Mutations in a nanobody designed against Parachlamydia thiamine diphosphokinase

The target was thiamine diphosphokinase from Parachlamydia.

Target sequence: MSNAALIANGEIVDLAWTSMQLRRFSFLAAVDGGLNHCLNMQLVPDLLIGDLDSVLPEALQTYASVPICKFPVLKDDTDLALAVQILLQKGFESITVFGGTGNRLDHTLSNIYLMSRYPLHVKMQSKFESAFFLKENERLQTFSGQTISLIPFNGSVQQVSTKGLLWDLHQQTLDFSFLSQSNSCIGSSVEITFVQGSLLCCLQNPG

Starting nanobody, numbered sequentially along the chain: EVQLVESGGGLVQAGGSLRLSCVASGITGGLFAMAWYRQPPGNERDWVATILNSLTNYADSVKGRFTVSRDNAKNTLYLQMNSLEPEDTATYYCWDVLKMIWGQGTLVTVSS

The two are predicted to dock like this:
Amino acid sequence: MSNAALIANGEIVDLAWTSMQLRRFSFLAAVDGGLNHCLNMQLVPDLLIGDLDSVLPEALQTYASVPICKFPVLKDDTDLALAVQILLQKGFESITVFGGTGNRLDHTLSNIYLMSRYPLHVKMQSKFESAFFLKENERLQTFSGQTISLIPFNGSVQQVSTKGLLWDLHQQTLDFSFLSQSNSCIGSSVEITFVQGSLLCCLQNPG
Amino acid sequence: EVQLVESGGGLVQAGGSLRLSCVASGITGGLFAMAWYRQPPGNERDWVATILNSLTNYADSVKGRFTVSRDNAKNTLYLQMNSLEPEDTATYYCWDVLKMIWGQGTLVTVSS
């Protein structure tokens, strides 16, 4: 099975760790200023996507031979969305975004909305956190003491039940006024079910 | 196997027009993301134009003179080149972004 990574212009807190992860993917695309991260990590992406206005001249020169999918500069958050669409159309089933958070809050929020449109395909990854939308019946690999947050998105999430959390939920409606933020896993797996809605999961990874 | 074959190149006087075609064979699902590149004699390939779904974009040097389009029924990508200049002399290549494949190129020579 082929998987793909996107490296975006957001924060990369650990270049060495991120570089190691990115080398495990069968396809890497850099989005806009994500190419600057590739330069800093000494990685060669398979494809450049976006308007490239935030790319440093040194990066453009170093990667001059890398194919580019350029398109009009009208909306910054559409570059990552187009990159996701390209990778899905190429046939990748799983897309992991590195550098999708940090720097600007508005870009981070827009990227989370993008993930919600592709809930079975796109996740955000950094050294310390994984973020993704859950399917309605999910089993996650965890470890004892791992922090997990369940956050309803675009409305309420109905009949949320968990098994394996310190504060398990029992057919609970989650909405803006009632979240399961900073819960704790008590073992090696957590089962999560719900009936309807968009449920964002954030898992914290040990440093 | 997907193959891209360009055609329509040739010798043209400055100020003239040419229309290049890139026919894709072995493609299912149409031409979602395609680009034109050109390689001037003795130089690297330069990006010319991109079409991504309904979005188009052009290099500054050709904007207003070149138009990219496609006909999905014929699996064909086009490049309409107007007001040609000697600096447009190059081998023109089509590129399929999804399949990461190039055509063999078609030579355009613009004489003064």
């Amino acid at each position: 099975m082929s998987n793909a990574a996107l490296i975006a212009n957001g924060e990369i807190v650990d270049l060495a760790w991120t570089s190691m992860q990115l080398r495990r993917f069968s396809f890497l695309a850099a989005v806009d200023g994500g190419l600057n991260h590739c330069l800093n990590m000494q990685l060669v992406p398979d494809l450049l996507i976006g308007d490239l206005d935030s790319v440093l001249p040194e990066a453009l020169q170093t990667y001059a031979s890398v194919p580019i999918c350029k398109f009009p500069v009208l909306k910054d958050d559409t570059d990552l969305a187009l990159a996701v669409q390209i990778l899905l159309q190429k046939g990748f089933e799983s897309i992991t975004v590195f550098g999708g958070t940090g720097n600007r809050l508005d870009h981070t929020l827009s990227n989370i909305y993008l993930m919600s449109r592709y809930p079975l395909h796109v996740k955000m990854q950094s050294k310390f956190e994984s973020a993704f939308f859950l399917k309605e019946n999910e089993r996650l690999q965890t470890f004892s003491g791992q922090t997990i947050s369940l956050i309803p998105f675009n409305g309420s999430v109905q009949q949320v039940s968990t098994k394996g959390l310190l504060w398990d939920l029992h057919q609970q409606t989650l909405d803006f006024s009632f979240l399961s933020q900073s819960n704790s896993c008590i073992g090696s797996s957590v089962e999560i079910t719900f009936v309807q809605g968009s449920l964002l999961c954030c898992l914290q990874n040990p440093g | 196997e997907v193959q891209l074959v360009e055609s329509g190149g040739g010798l043209v006087q400055a100020g003239g027009s040419l229309r290049l075609s890139c026919v894709a064979s072995g493609i299912t699902g149409g031409l979602f993301a395609m680009a034109w590149y050109r390689q001037p004699p003795g130089n690297e390939r330069d990006w010319v134009a991109t079409i991504l779904n309904s979005l188009t974009n052009y290099a500054d040097s050709v904007k207003g003179r070149f138009t990219v389009s496609r006909d999905n029924a014929k699996n064909t990508l086009y490049l309409q080149m107007n007001s040609l200049e000697p600096e447009d002399t190059a081998t023109y290549y089509c590129w399929d972004v999804l399949k990461m494949i190039w055509g063999q190129g078609t030579l355009v020579t613009v004489s003064s």

None of these binders was made or assayed, and all structures and effects on binding are computed predictions.

(1) The mutation V97→Y, in CDR3, was predicted to be very harmful. The valine had rested against target C69 and I86, whereas the tyrosine variant could not be placed on the target with confidence. A site that accommodated a small branched side chain probably lacked room for an aromatic ring. The starting design remained the current lead.

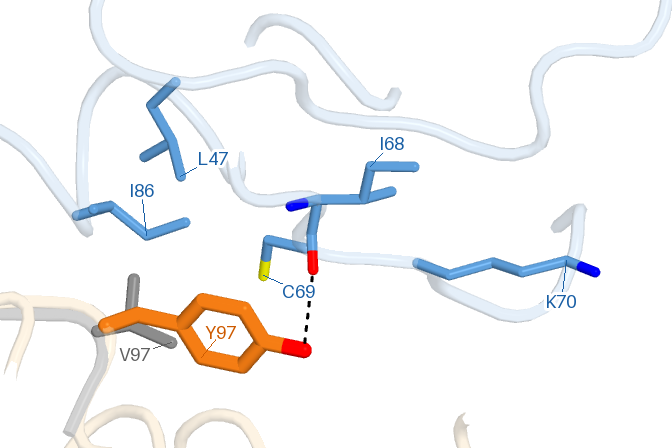
V97→Y, with the old side chain in gray, the new one in orange, and target L47, I68, C69, K70 and I86 in blue. Here and below, any dashes link polar atoms that lie close in one sampled model; the text goes by what most predictions agree on, which may be fewer bonds.

(2) Together, the CDR2 mutations T50→W and L55→M made the nanobody far less likely to bind, by the model. T50 had formed a hydrogen bond to the backbone of target K70, and L55 had grazed target L82. No reliable complex emerged, and this trial alone could not divide the blame between the two changes.

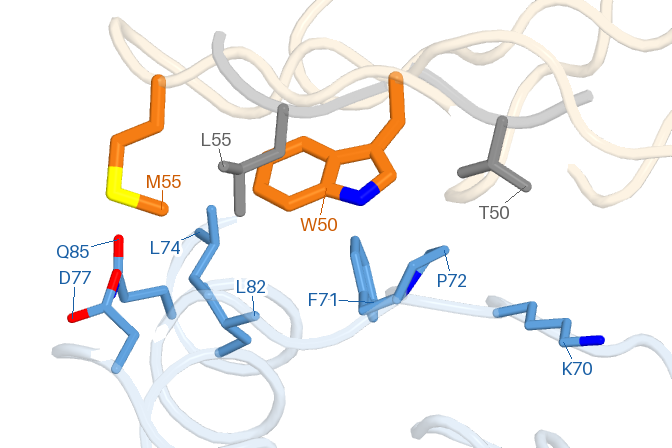
T50→W and L55→M beside target K70, F71, P72, L74 and L82.

(3) F32→M in CDR1, combined with L98→S in CDR3, was predicted to weaken binding. Both original residues had lain against target Q89, with L98 also reaching I86 and K90. The variant's position was uncertain. Giving up an aromatic ring and exchanging leucine for a small polar residue may have removed too much nonpolar cover from this target helix.

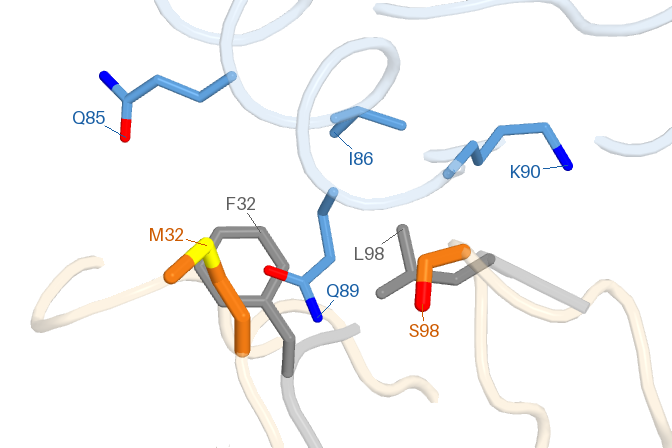
F32→M and L98→S with target Q85, I86, Q89 and K90.

(4) Pairing L52→F with M100→L weakened predicted binding sharply. L52 had contacted target F71 and L82, and M100 had met target F27, but the variant found no dependable binding mode. Since both replacements were hydrophobic, shape was a likelier problem than polarity, whether from the larger ring at 52 or the branching at 100.

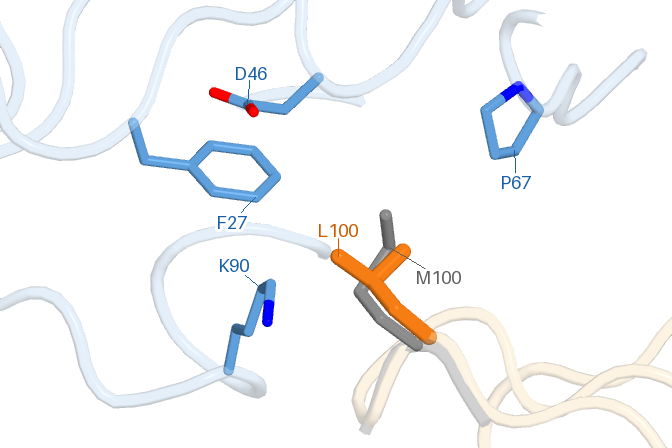
M100→L with target F27, D46, P67 and K90.

(5) G29→S and L98→I, introduced together, were predicted to be helpful, and the variant became the current lead. Position 29 in CDR1 had no lasting contact with the target in either form. I98 kept the leucine's contacts with target I86, Q89 and K90, including the hydrogen bond from its own backbone to K90, while binder F32 gained a contact with target Q85. The fit along the helix may have improved, although neither mutation could be credited alone.

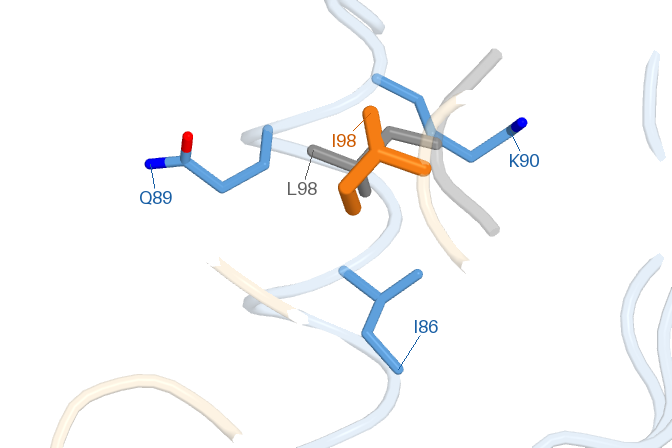
L98→I against target I86, Q89 and K90.

(6) Tried by itself, T50→W made binding much less likely, by the model. The threonine had hydrogen-bonded to the backbone of target K70 and touched F71; with tryptophan, no convincing arrangement was found. The lost hydroxyl and added bulk were plausible causes, and this mutation could have sufficed to explain trial 2.

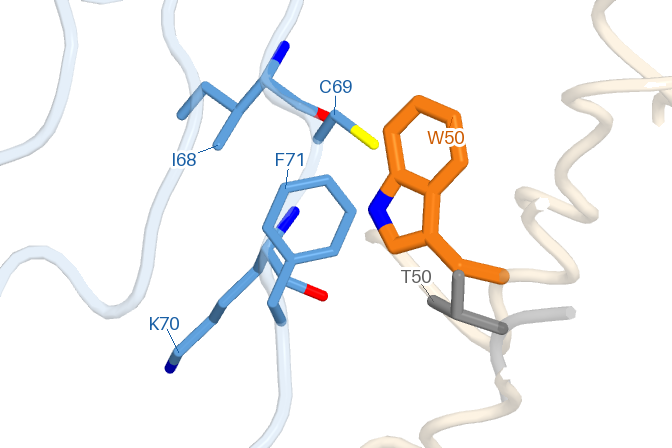
T50→W beside target I68, C69, K70 and F71.

(7) The CDR2 mutation L52→I was predicted to strengthen binding and was carried forward. Isoleucine met the same target residues as leucine, F71 and L82. The gains appeared nearby, where binder W47 settled against target K70, and binder L55 and N57 against target F71. Moving the side-chain branch closer to the backbone apparently preserved the hydrophobic contact while letting its neighbours fit better.

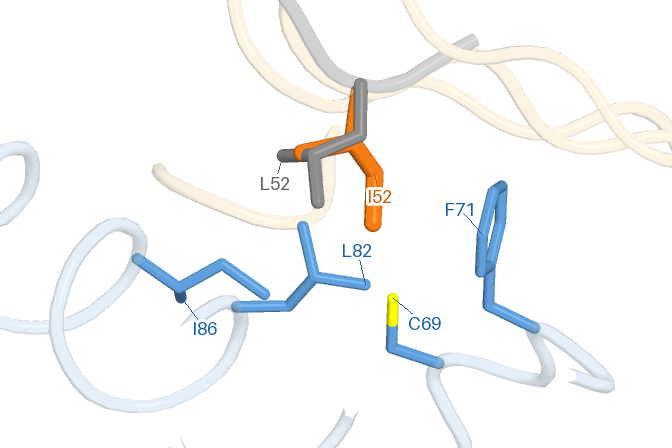
L52→I with target C69, F71, L82 and I86.

(8) With N57→V, the nanobody was more likely to bind, by the model, and this design became the current lead. Valine retained the asparagine's contacts with target F71 and P72 but gave up a hydrogen bond to the P72 backbone. A nonpolar side chain seemingly suited these two rings well enough to outweigh that loss.

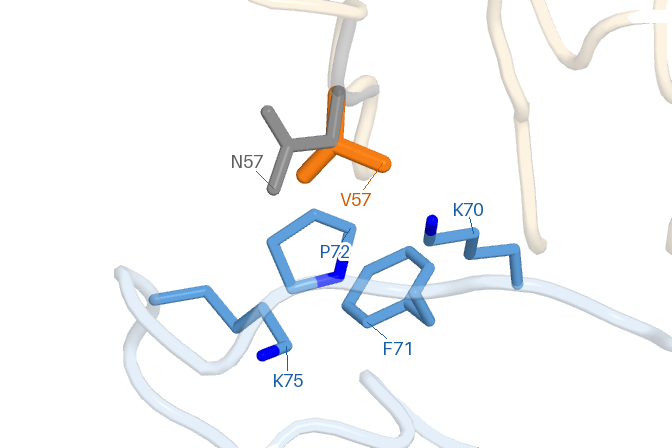
N57→V near target K70, F71, P72 and K75.

(9) The combination of L55→F and I98→K was predicted to be severely harmful. L55 had leaned on target F71, and I98 on target I86, Q89 and K90, but the variant had no trustworthy placement. Lysine would have brought a positive charge close to target K90 and the nonpolar I86, a plausible penalty that was not separated from the change at 55.

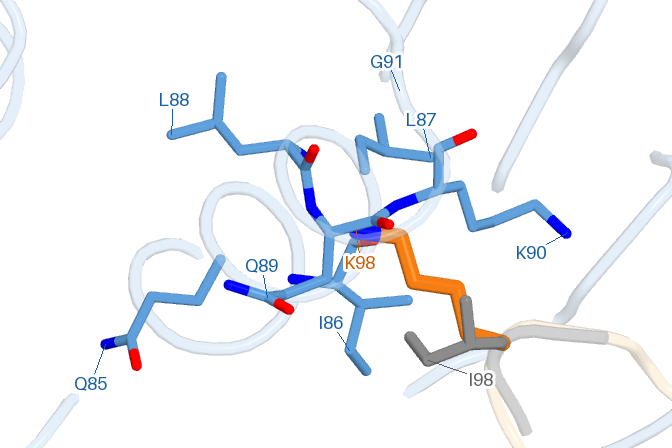
I98→K, laid onto the earlier design's pose, with target residues Q85 through G91.

(10) A33→S with L55→Y was predicted to weaken binding greatly. Where alanine had only brushed target I86, serine formed a hydrogen bond to target Q89, and Y55 added target L74 to the existing F71 contact. Binder F32, however, lost its contact with target Q85. These changes did not readily explain so large a decline, and they showed that new contacts need not improve a design.

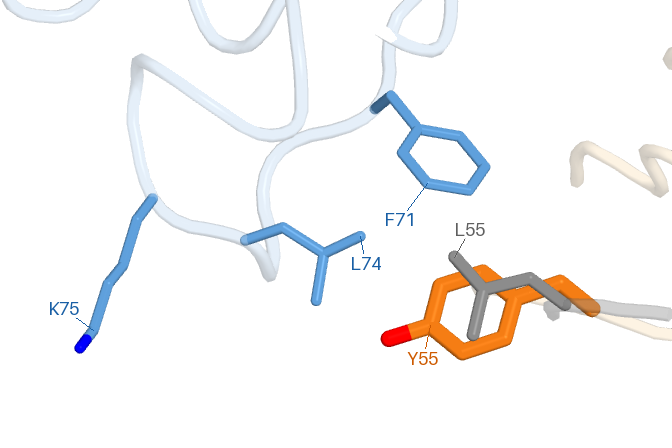
L55→Y with target F71, L74 and K75.

(11) Introducing V57→Q and I98→H left the nanobody far less likely to bind, by the model. V57 had covered target F71 and P72, and I98 had lain along target I86, Q89 and K90. The variant could not be reliably positioned, perhaps because two hydrophobic side chains had become more polar at once.

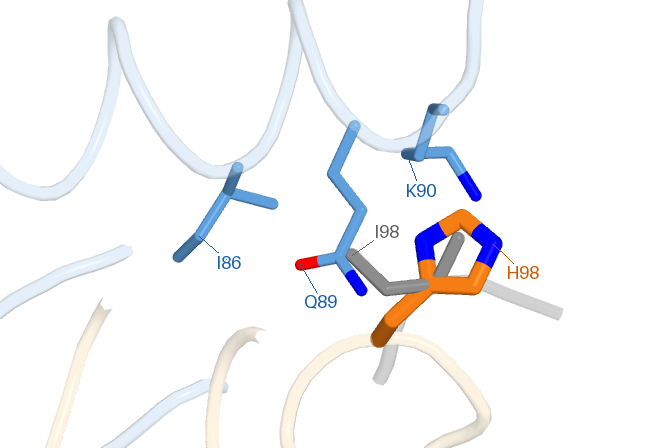
I98→H beside target I86, Q89 and K90.

(12) For A33→L, in CDR1, the predicted effect was very harmful. Alanine had made only glancing contact with target I86, and leucine, instead of extending that contact, left the complex poorly defined. The light contact evidently did not mean that there was space to fill.

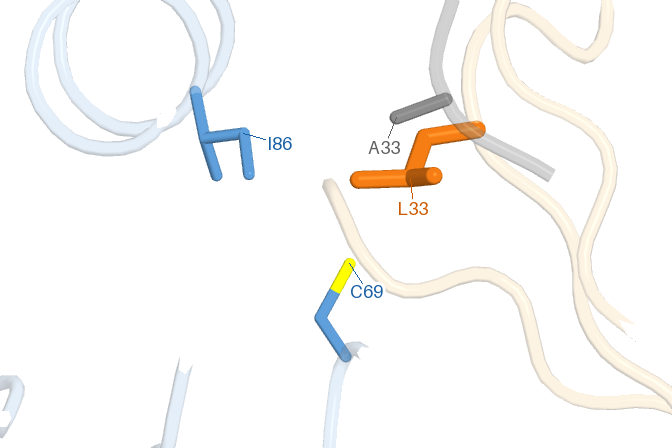
A33→L with target C69 and I86.

(13) S54→G was predicted to be harmless but brought no clear benefit, so the current lead kept its serine. Neither residue engaged the target consistently, which fitted a CDR2 position lying outside the interface.

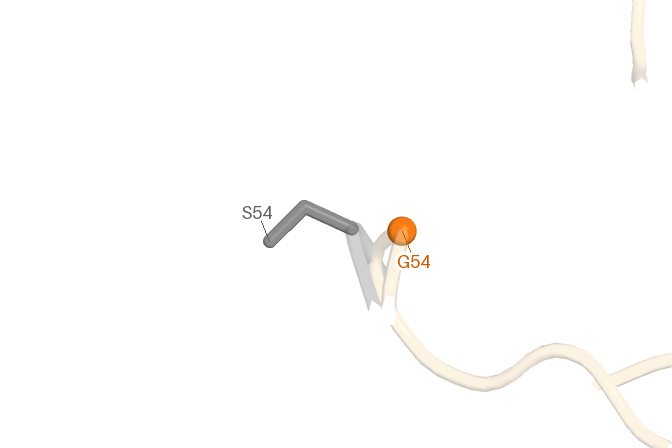
S54→G, with no target residue close enough to be drawn.

(14) The CDR3 mutations V97→I and M100→E were together predicted to weaken binding. I97 still touched target C69 and gained a hydrogen bond from its backbone to target K90, but lost the valine's contact with I86. E100 formed a salt bridge with target K90 in place of the methionine's packing against F27 and P67. The new polar interactions apparently did not repay the lost hydrophobic ones.

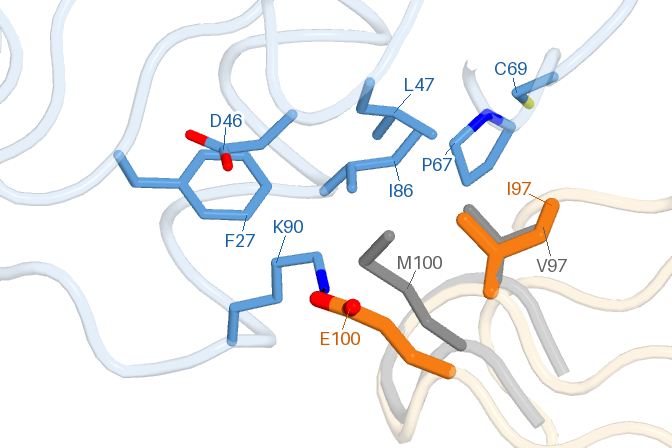
V97→I and M100→E with target F27, P67, C69, I86 and K90.

(15) W95→E made the nanobody much less likely to bind, by the model. This CDR3 tryptophan had spanned target L47, P67, I68 and C69, and without it no credible complex was obtained. A smaller, charged glutamate was presumably unable to cover that broad, largely nonpolar patch and would have been costly to bury there.

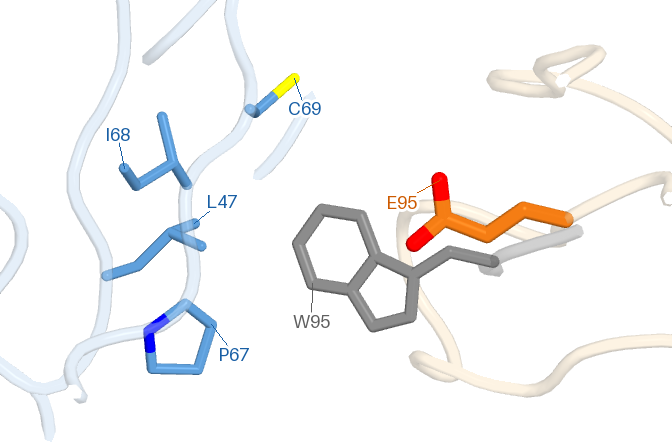
W95→E against target L47, P67, I68 and C69.

(16) L55→R together with V57→F was predicted to strengthen binding, and both entered the current lead. R55 gave up the leucine's contact with target F71 and only skimmed L74, whereas F57 kept target F71 and P72 and extended to L74 and L82. Binder W47 also gained a hydrogen bond to the backbone of target K70 and a contact with F71. The wider reach of the ring was a plausible source of the gain, although it was not tried alone.

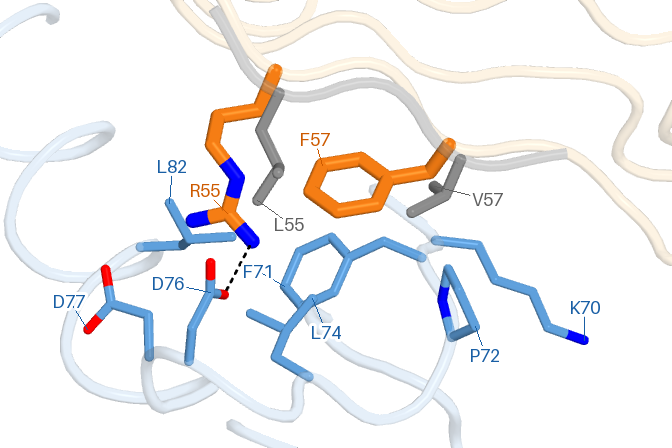
L55→R and V57→F with target K70, F71, P72, L74, D76, D77 and L82.

(17) After R55→Y, the nanobody was about as likely to bind as before, by the model, and arginine was retained. Tyrosine traded a marginal contact with target L74 for packing against L82, and binder I52 picked up target C69. Such tolerance suggested that position 55 contributed little here. It also cast suspicion on A33→S in trial 10, although residue 57 had differed then.

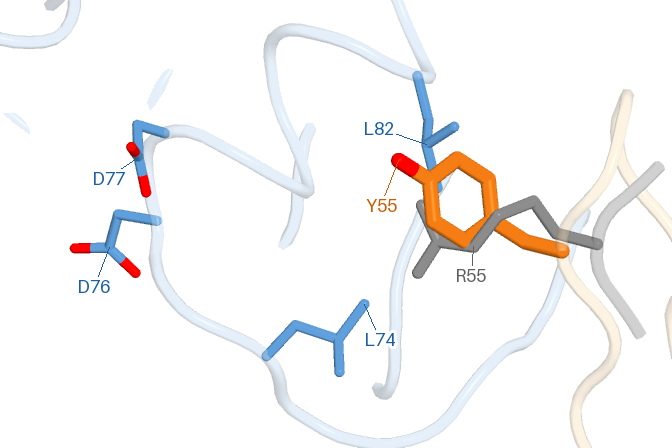
R55→Y near target L74, D76, D77 and L82.

The best design was that of trial 16, which differed from the start by G29→S, L52→I, L55→R, N57→F and L98→I. Its interface was predicted with confidence, and it was far more likely to bind than the starting nanobody, by the model.

Final sequence: EVQLVESGGGLVQAGGSLRLSCVASGITSGLFAMAWYRQPPGNERDWVATIINSRTFYADSVKGRFTVSRDNAKNTLYLQMNSLEPEDTATYYCWDVIKMIWGQGTLVTVSS

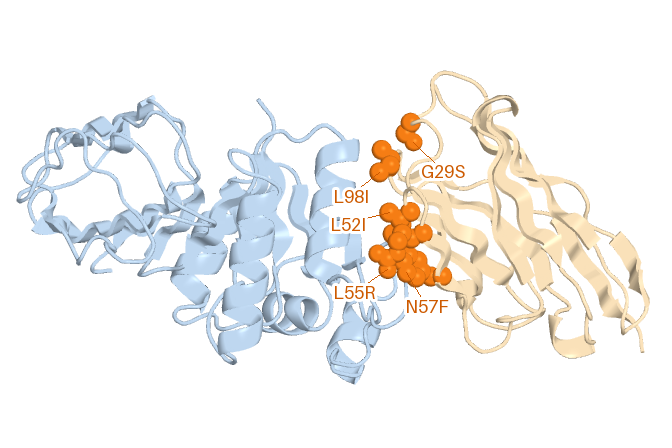
The whole final complex, with the target in pale blue, the binder in pale orange, and side chains that differ from the start as orange spheres.

Overall, the predictions favored closely fitted hydrophobic side chains around hydrogen bonds to an exposed target loop, where binder Y37 bonded to the backbone of I68, and binder W47 and T50 to that of K70. The target surface around F71 and L82 was best served by isoleucine at binder position 52 and a nonpolar residue at 57, with phenylalanine reaching furthest. In CDR3, the favored set was the broad W95 over target L47 and P67 to C69, the compact V97 against target C69 and I86, and the flexible M100 on target F27 and P67. Binder I98 and the aromatic F32 covered the target helix between Q85 and K90. Binder positions 54 and 55 allowed some variation. The predictions argued against large side chains at 33, 50 and 97 and against glutamate at 95. On the weaker evidence of paired mutations, they also disfavored polar or charged residues at 98 and 100, even where a new salt bridge formed.